Nanobody variants against a CENP-V/GFA domain-containing protein

The nanobody covered a mixed surface on its target, a CENP-V/GFA domain-containing protein from Alphaproteobacteria. The site comprised largely nonpolar strand residues, a short stretch of helix and several loops bearing acidic side chains, including the C-terminal tail.

Target sequence: MSDGATLTGGCLCGAVRYQVAEQPMGVVNCHCGQCRRFHGHFGAYITIPRETVAVSDADGALSWYRSSAKARRGFCSRCGSSLFWSGDESDLLDVAAGSLDQPTGLATLRHIHVADKADYYMIDDGLERFPQGAPEPP

Starting nanobody: QLQLVESGGGLVQAGGSMRLSCAASGTIGWLVVGWHRQAPGKQRELVAKIILIYTFYDDSVKGRFTISRDNTKNTVYLQMNSLKVEDTAVYYCAARKGSYQKETYWGQGTQVTVSS

All structures and outcomes here were model-based predictions, and none was tested experimentally. Numbering ran sequentially along each chain, and residues belong to the nanobody unless marked as the target's. Each step was made from, and compared with, the best design so far, called the reference.

In step 1, Y54→L in CDR2 was computed to be strongly unfavorable. The tyrosine had rested against target E22, I48 and P49 and hydrogen-bonded to the backbone of target T47. The variant could not be placed reliably, perhaps because leucine offered neither a ring nor a hydroxyl.

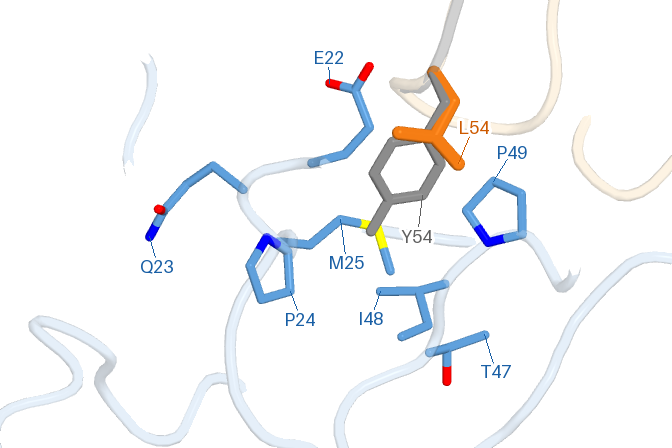
Y54→L overlaid on the reference pose near target E22, T47, I48 and P49, with the old side chain gray, the new one orange and target residues blue. Each close-up shows one of several predicted models, with close polar atoms joined by dashes; the discussion ignores those that don't recur across predictions.

In step 2, Y54→V was expected to reduce affinity greatly. No dependable pose emerged. Valine, shorter still than leucine, probably could not span the tyrosine's contacts from target E22 to P49, suggesting that nonpolar character alone was insufficient here.

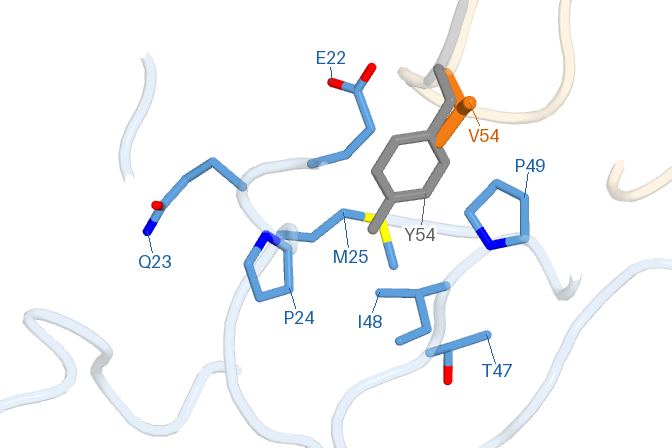
Y54→V overlaid on the reference pose near target E22, T47, I48 and P49.

With S99→E in CDR3, step 3, the modelled interface deteriorated sharply. The serine had lain against target E89, their backbones hydrogen-bonded. The variant's placement was uncertain, but glutamate may have been too large for the site, and it added negative charge beside an acidic loop.

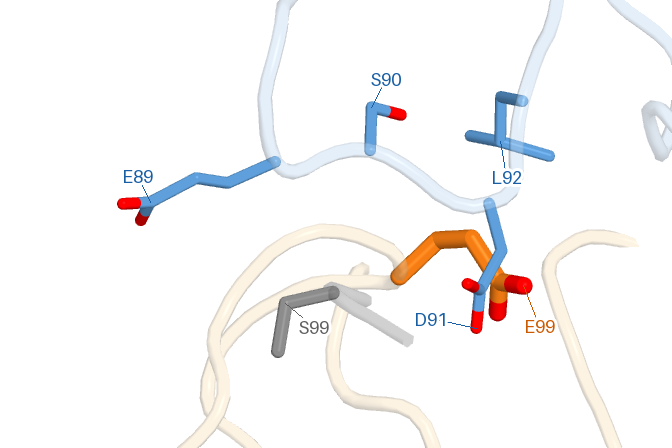
S99→E overlaid on the reference pose beside target E89, S90, D91 and L92.

Step 4 paired G29→K in CDR1 with Y100→N in CDR3 and was computed to be unfavorable. G29 had only grazed target E136 and P137, and Y100 had no consistent partner. Those sparse contacts did not explain the loss, and the variant had no reliable pose.

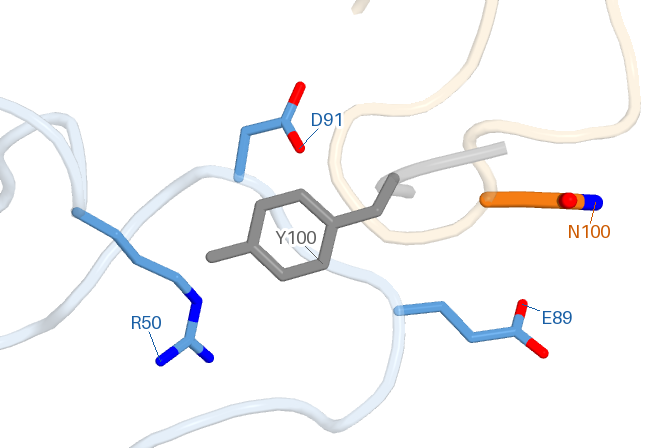
Y100→N overlaid on the reference pose, with target R50, E89 and D91.

Step 5, combining W30→M, I51→T and G98→K, was expected to reduce affinity severely. W30 in CDR1 had lain along the target's tail, hydrogen-bonding to its backbone at A134 and P135. I51 in CDR2 had leaned on target D91 and L92, while G98 in CDR3 skimmed target E89 to D91. No convincing pose remained, and the loss could not be assigned to one substitution.

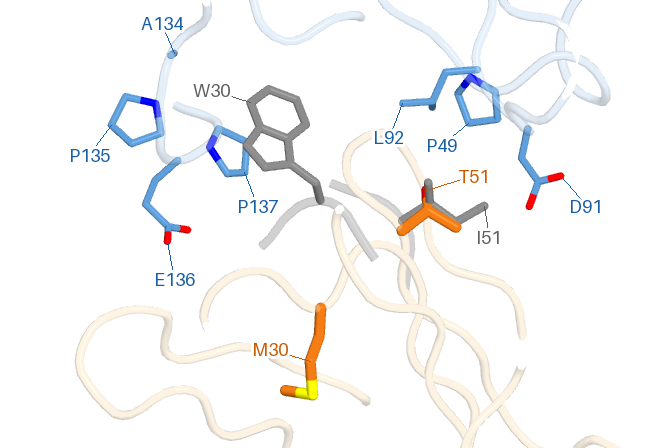
W30→M and I51→T overlaid on the reference pose, with target D91, L92 and A134 to P137.

In step 6, Q101→S in CDR3 was computed to be favorable, and the variant became the reference. The glutamine had made no lasting contact, and the serine only brushed target E89. Elsewhere, Y54 gained a hydrogen bond to the backbone of target Q23, and K102 settled against target E89. The smaller residue may therefore have helped indirectly, by letting the loops adjust.

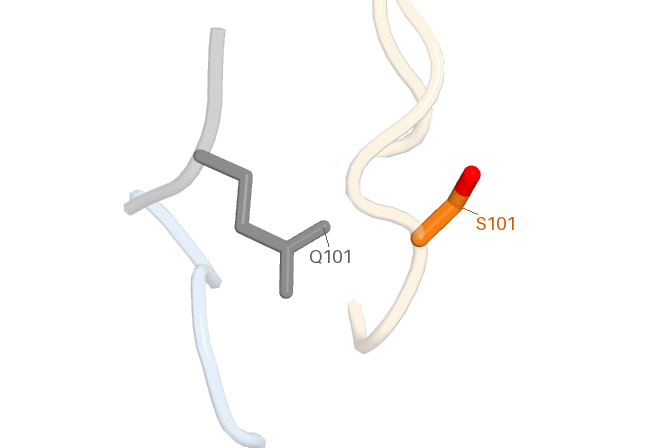
Q101→S, with the old binder overlaid on the new pose and no target residue near enough to draw.

Step 7 introduced W30→N, I53→G and S99→Y, and the modelled interface deteriorated greatly. W30 had held the target's tail, I53 in CDR2 had met target M25, and S99 had lightly touched target G87, D88 and S90. The variant could not be positioned with confidence. Lost nonpolar packing and crowding at position 99 were both plausible causes.

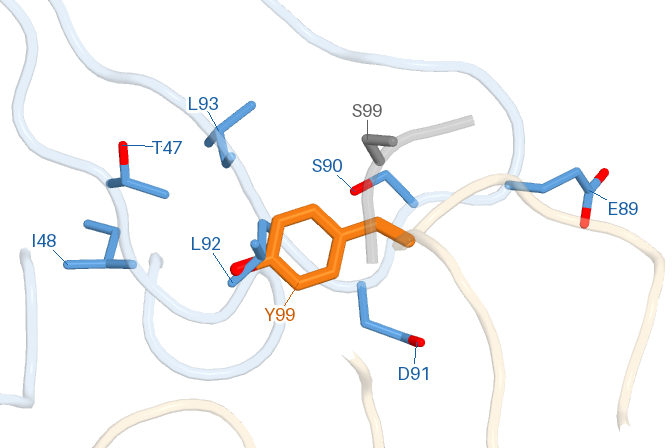
S99→Y overlaid on the reference pose near target T47, I48 and E89 to L93.

In step 8, I53→V with Y100→N was expected to enhance affinity, and both entered the reference. Valine preserved the contact with target M25. Y100, which by then lay against target K70, gave way to an asparagine that grazed target D88 and E89. L52 regained packing with target T47, and Y54 with target I48. A better-seated CDR2 may have explained the gain, though neither substitution was tested alone.

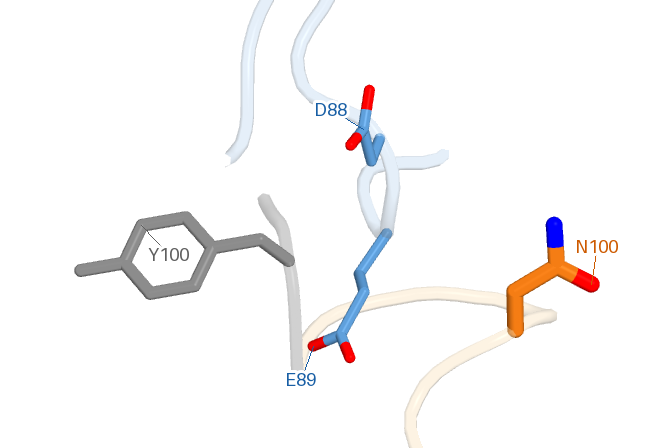
Y100→N near target D88 and E89, with the old binder overlaid on the new pose.

I51→Q, step 9, was computed to be highly unfavorable. The isoleucine had fitted against target P49, D91 and L92, whereas the variant lacked a trustworthy pose. A flexible, polar amide was probably a poor match for the proline and leucine surfaces.

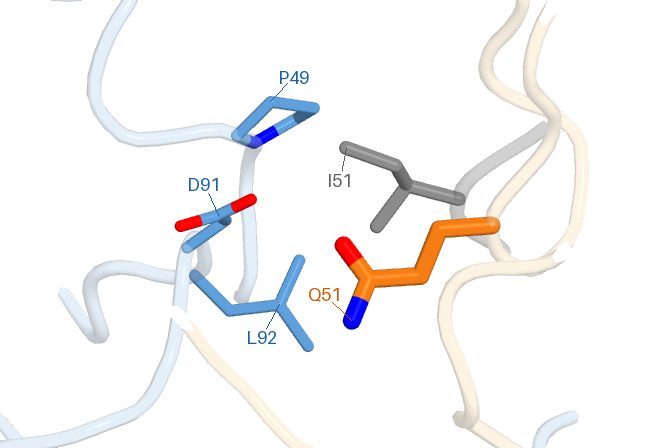
I51→Q overlaid on the reference pose beside target P49, D91 and L92.

Step 10 brought together V32→T, T55→P and the reversion N100→Y, and the modelled interface improved greatly, making this the reference. In CDR1, V32 had simply rested against target D91; threonine, similar in shape but carrying a hydroxyl, hydrogen-bonded to it. Position 55 in CDR2 had no steady contact before or after, and Y100 just reached target E89. W30 gained packing with target L92, while I51 lost that contact and Y54 lost target I48. The new hydrogen bond was a plausible contributor, as was stiffening of CDR2 by proline, but their effects were not separated.

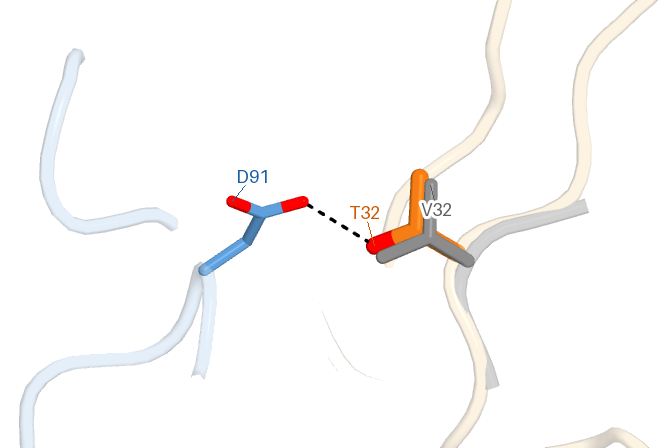
V32→T beside target D91.

In step 11, Y54→F, F56→Y and G98→L were together expected to reduce affinity sharply. Y54 had hydrogen-bonded to the backbone of target Q23, F56 in CDR2 had covered target P49, E51 and T52, and G98 had shared a backbone hydrogen bond with target E89. No reliable pose was found. Removing one hydroxyl, adding another or restricting the glycine's backbone could each have contributed.

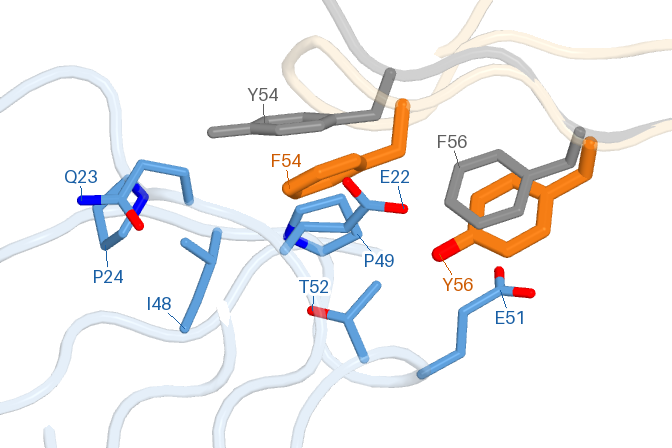
Y54→F and F56→Y overlaid on the reference pose, with target E22, Q23, P49, E51 and T52.

Step 12, comprising W30→N, F56→L and K97→I, was computed to be strongly unfavorable. W30 had bridged target L92 and the tail, F56 had reached the target's helix, and K97 in CDR3 had rested on target S90. The new contacts were uncertain, but shrinking two aromatic residues probably removed considerable packing.

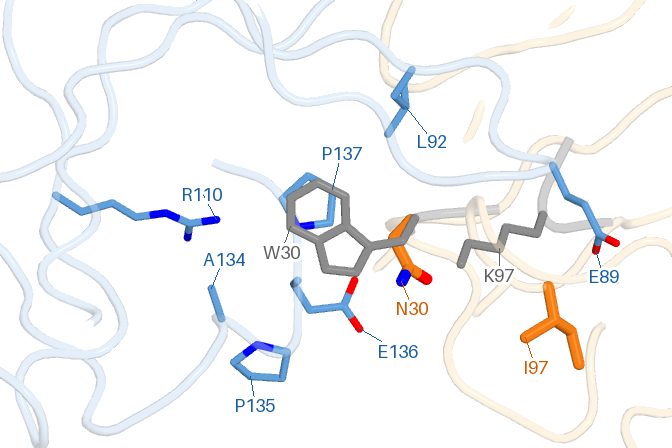
W30→N and K97→I overlaid on the reference pose, with target E89, L92, R110 and A134 to P137.

With W30→N, K97→R and S99→K in step 13, the modelled interface deteriorated severely. Of the tryptophan's packing and hydrogen bonds, N30 retained only a faint touch on target E136. R97 merely skimmed target E89 to D91. K99 kept the backbone hydrogen bond to target D91 but lost the one made by the serine hydroxyl. R96 gained a salt bridge to target D91, while G98 lost its bond to target E89. Extra positive charge apparently did not offset these losses.

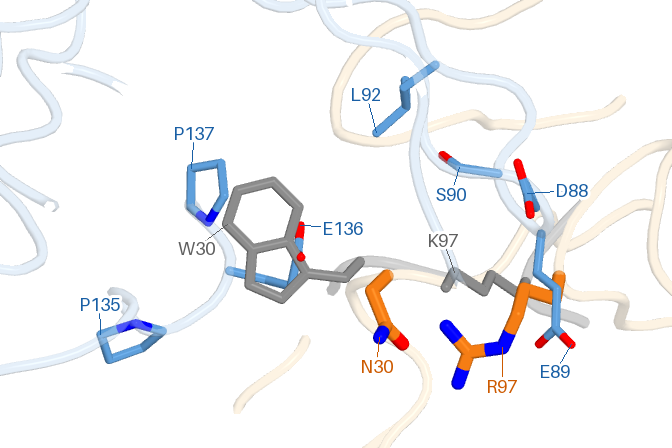
W30→N and K97→R, with target D88 to S90, L92 and P135 to P137.

Step 14 combined I51→V, L52→I and S99→V and was expected to reduce affinity greatly. V51 still met target P49 and D91 and added target L92. I52 kept target M25, L92 and P137 but lost target T47. V99 made neither of the serine's hydrogen bonds to target D91, and G98 lost its bond to target E89. These losses seemingly outweighed a salt bridge from R96 to target D91 and new packing of Y100 against target W85 and G87.

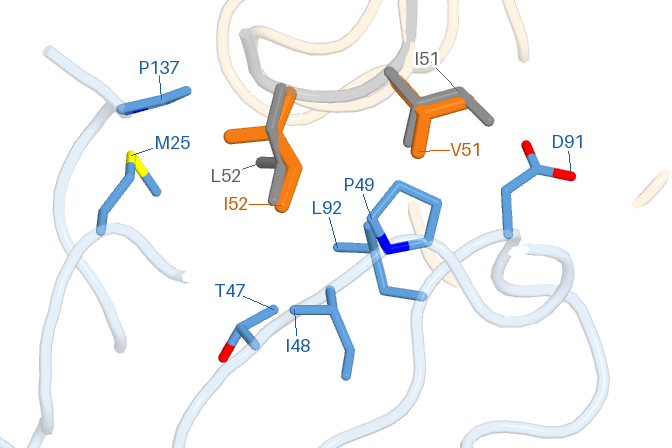
L52→I and I51→V among target M25, T47, P49, D91, L92 and P137.

In step 15, G29→R was computed to be highly unfavorable. Where glycine had brushed target E136 and P137, arginine hydrogen-bonded to the backbone of target P135. However, T27 lost its contact with target E136, and W30 its hydrogen bond to target A134. The long side chain may have disturbed how CDR1 met the tail.

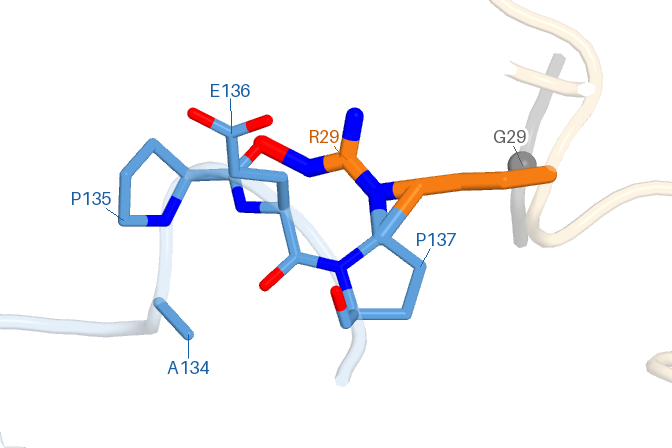
G29→R beside target A134, P135, E136 and P137.

The best design overall came from step 10. It carried V32→T, I53→V, T55→P and Q101→S, and its confidently modelled interface was greatly improved over the start.

Final nanobody: QLQLVESGGGLVQAGGSMRLSCAASGTIGWLTVGWHRQAPGKQRELVAKIILVYPFYDDSVKGRFTISRDNTKNTVYLQMNSLKVEDTAVYYCAARKGSYSKETYWGQGTQVTVSS

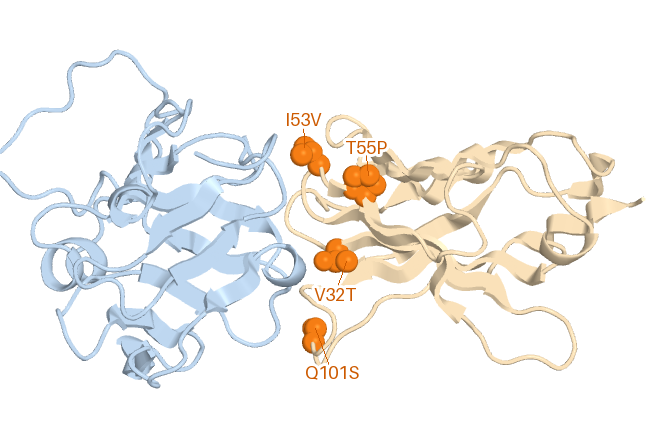
The final complex, with the target pale blue, the binder pale orange and side chains differing from the start shown as orange spheres.

The predictions favored a binder with aromatic and aliphatic packing beside small hydrogen-bonding residues. W30 lay along the target's tail, Y54 offered a ring and a hydroxyl near target E22, Q23 and P49, and F56 covered the helix, where K49 formed a salt bridge with target E51. Nonpolar I51, L52 and V53 covered target M25, P49 and L92. At the acidic loop, the hydroxyls of T32 and S99 engaged target D91, and the backbone of G98 met target E89, with a small serine preferred at position 101.

Single substitutions argued against aliphatic residues at binder position 54, glutamine at 51, glutamate at 99 and arginine at 29. Replacing W30, F56 or G98 was also disfavored, though only tested in combinations. Despite the target's acidic surface, every variant that introduced lysine or arginine was computed to be unfavorable.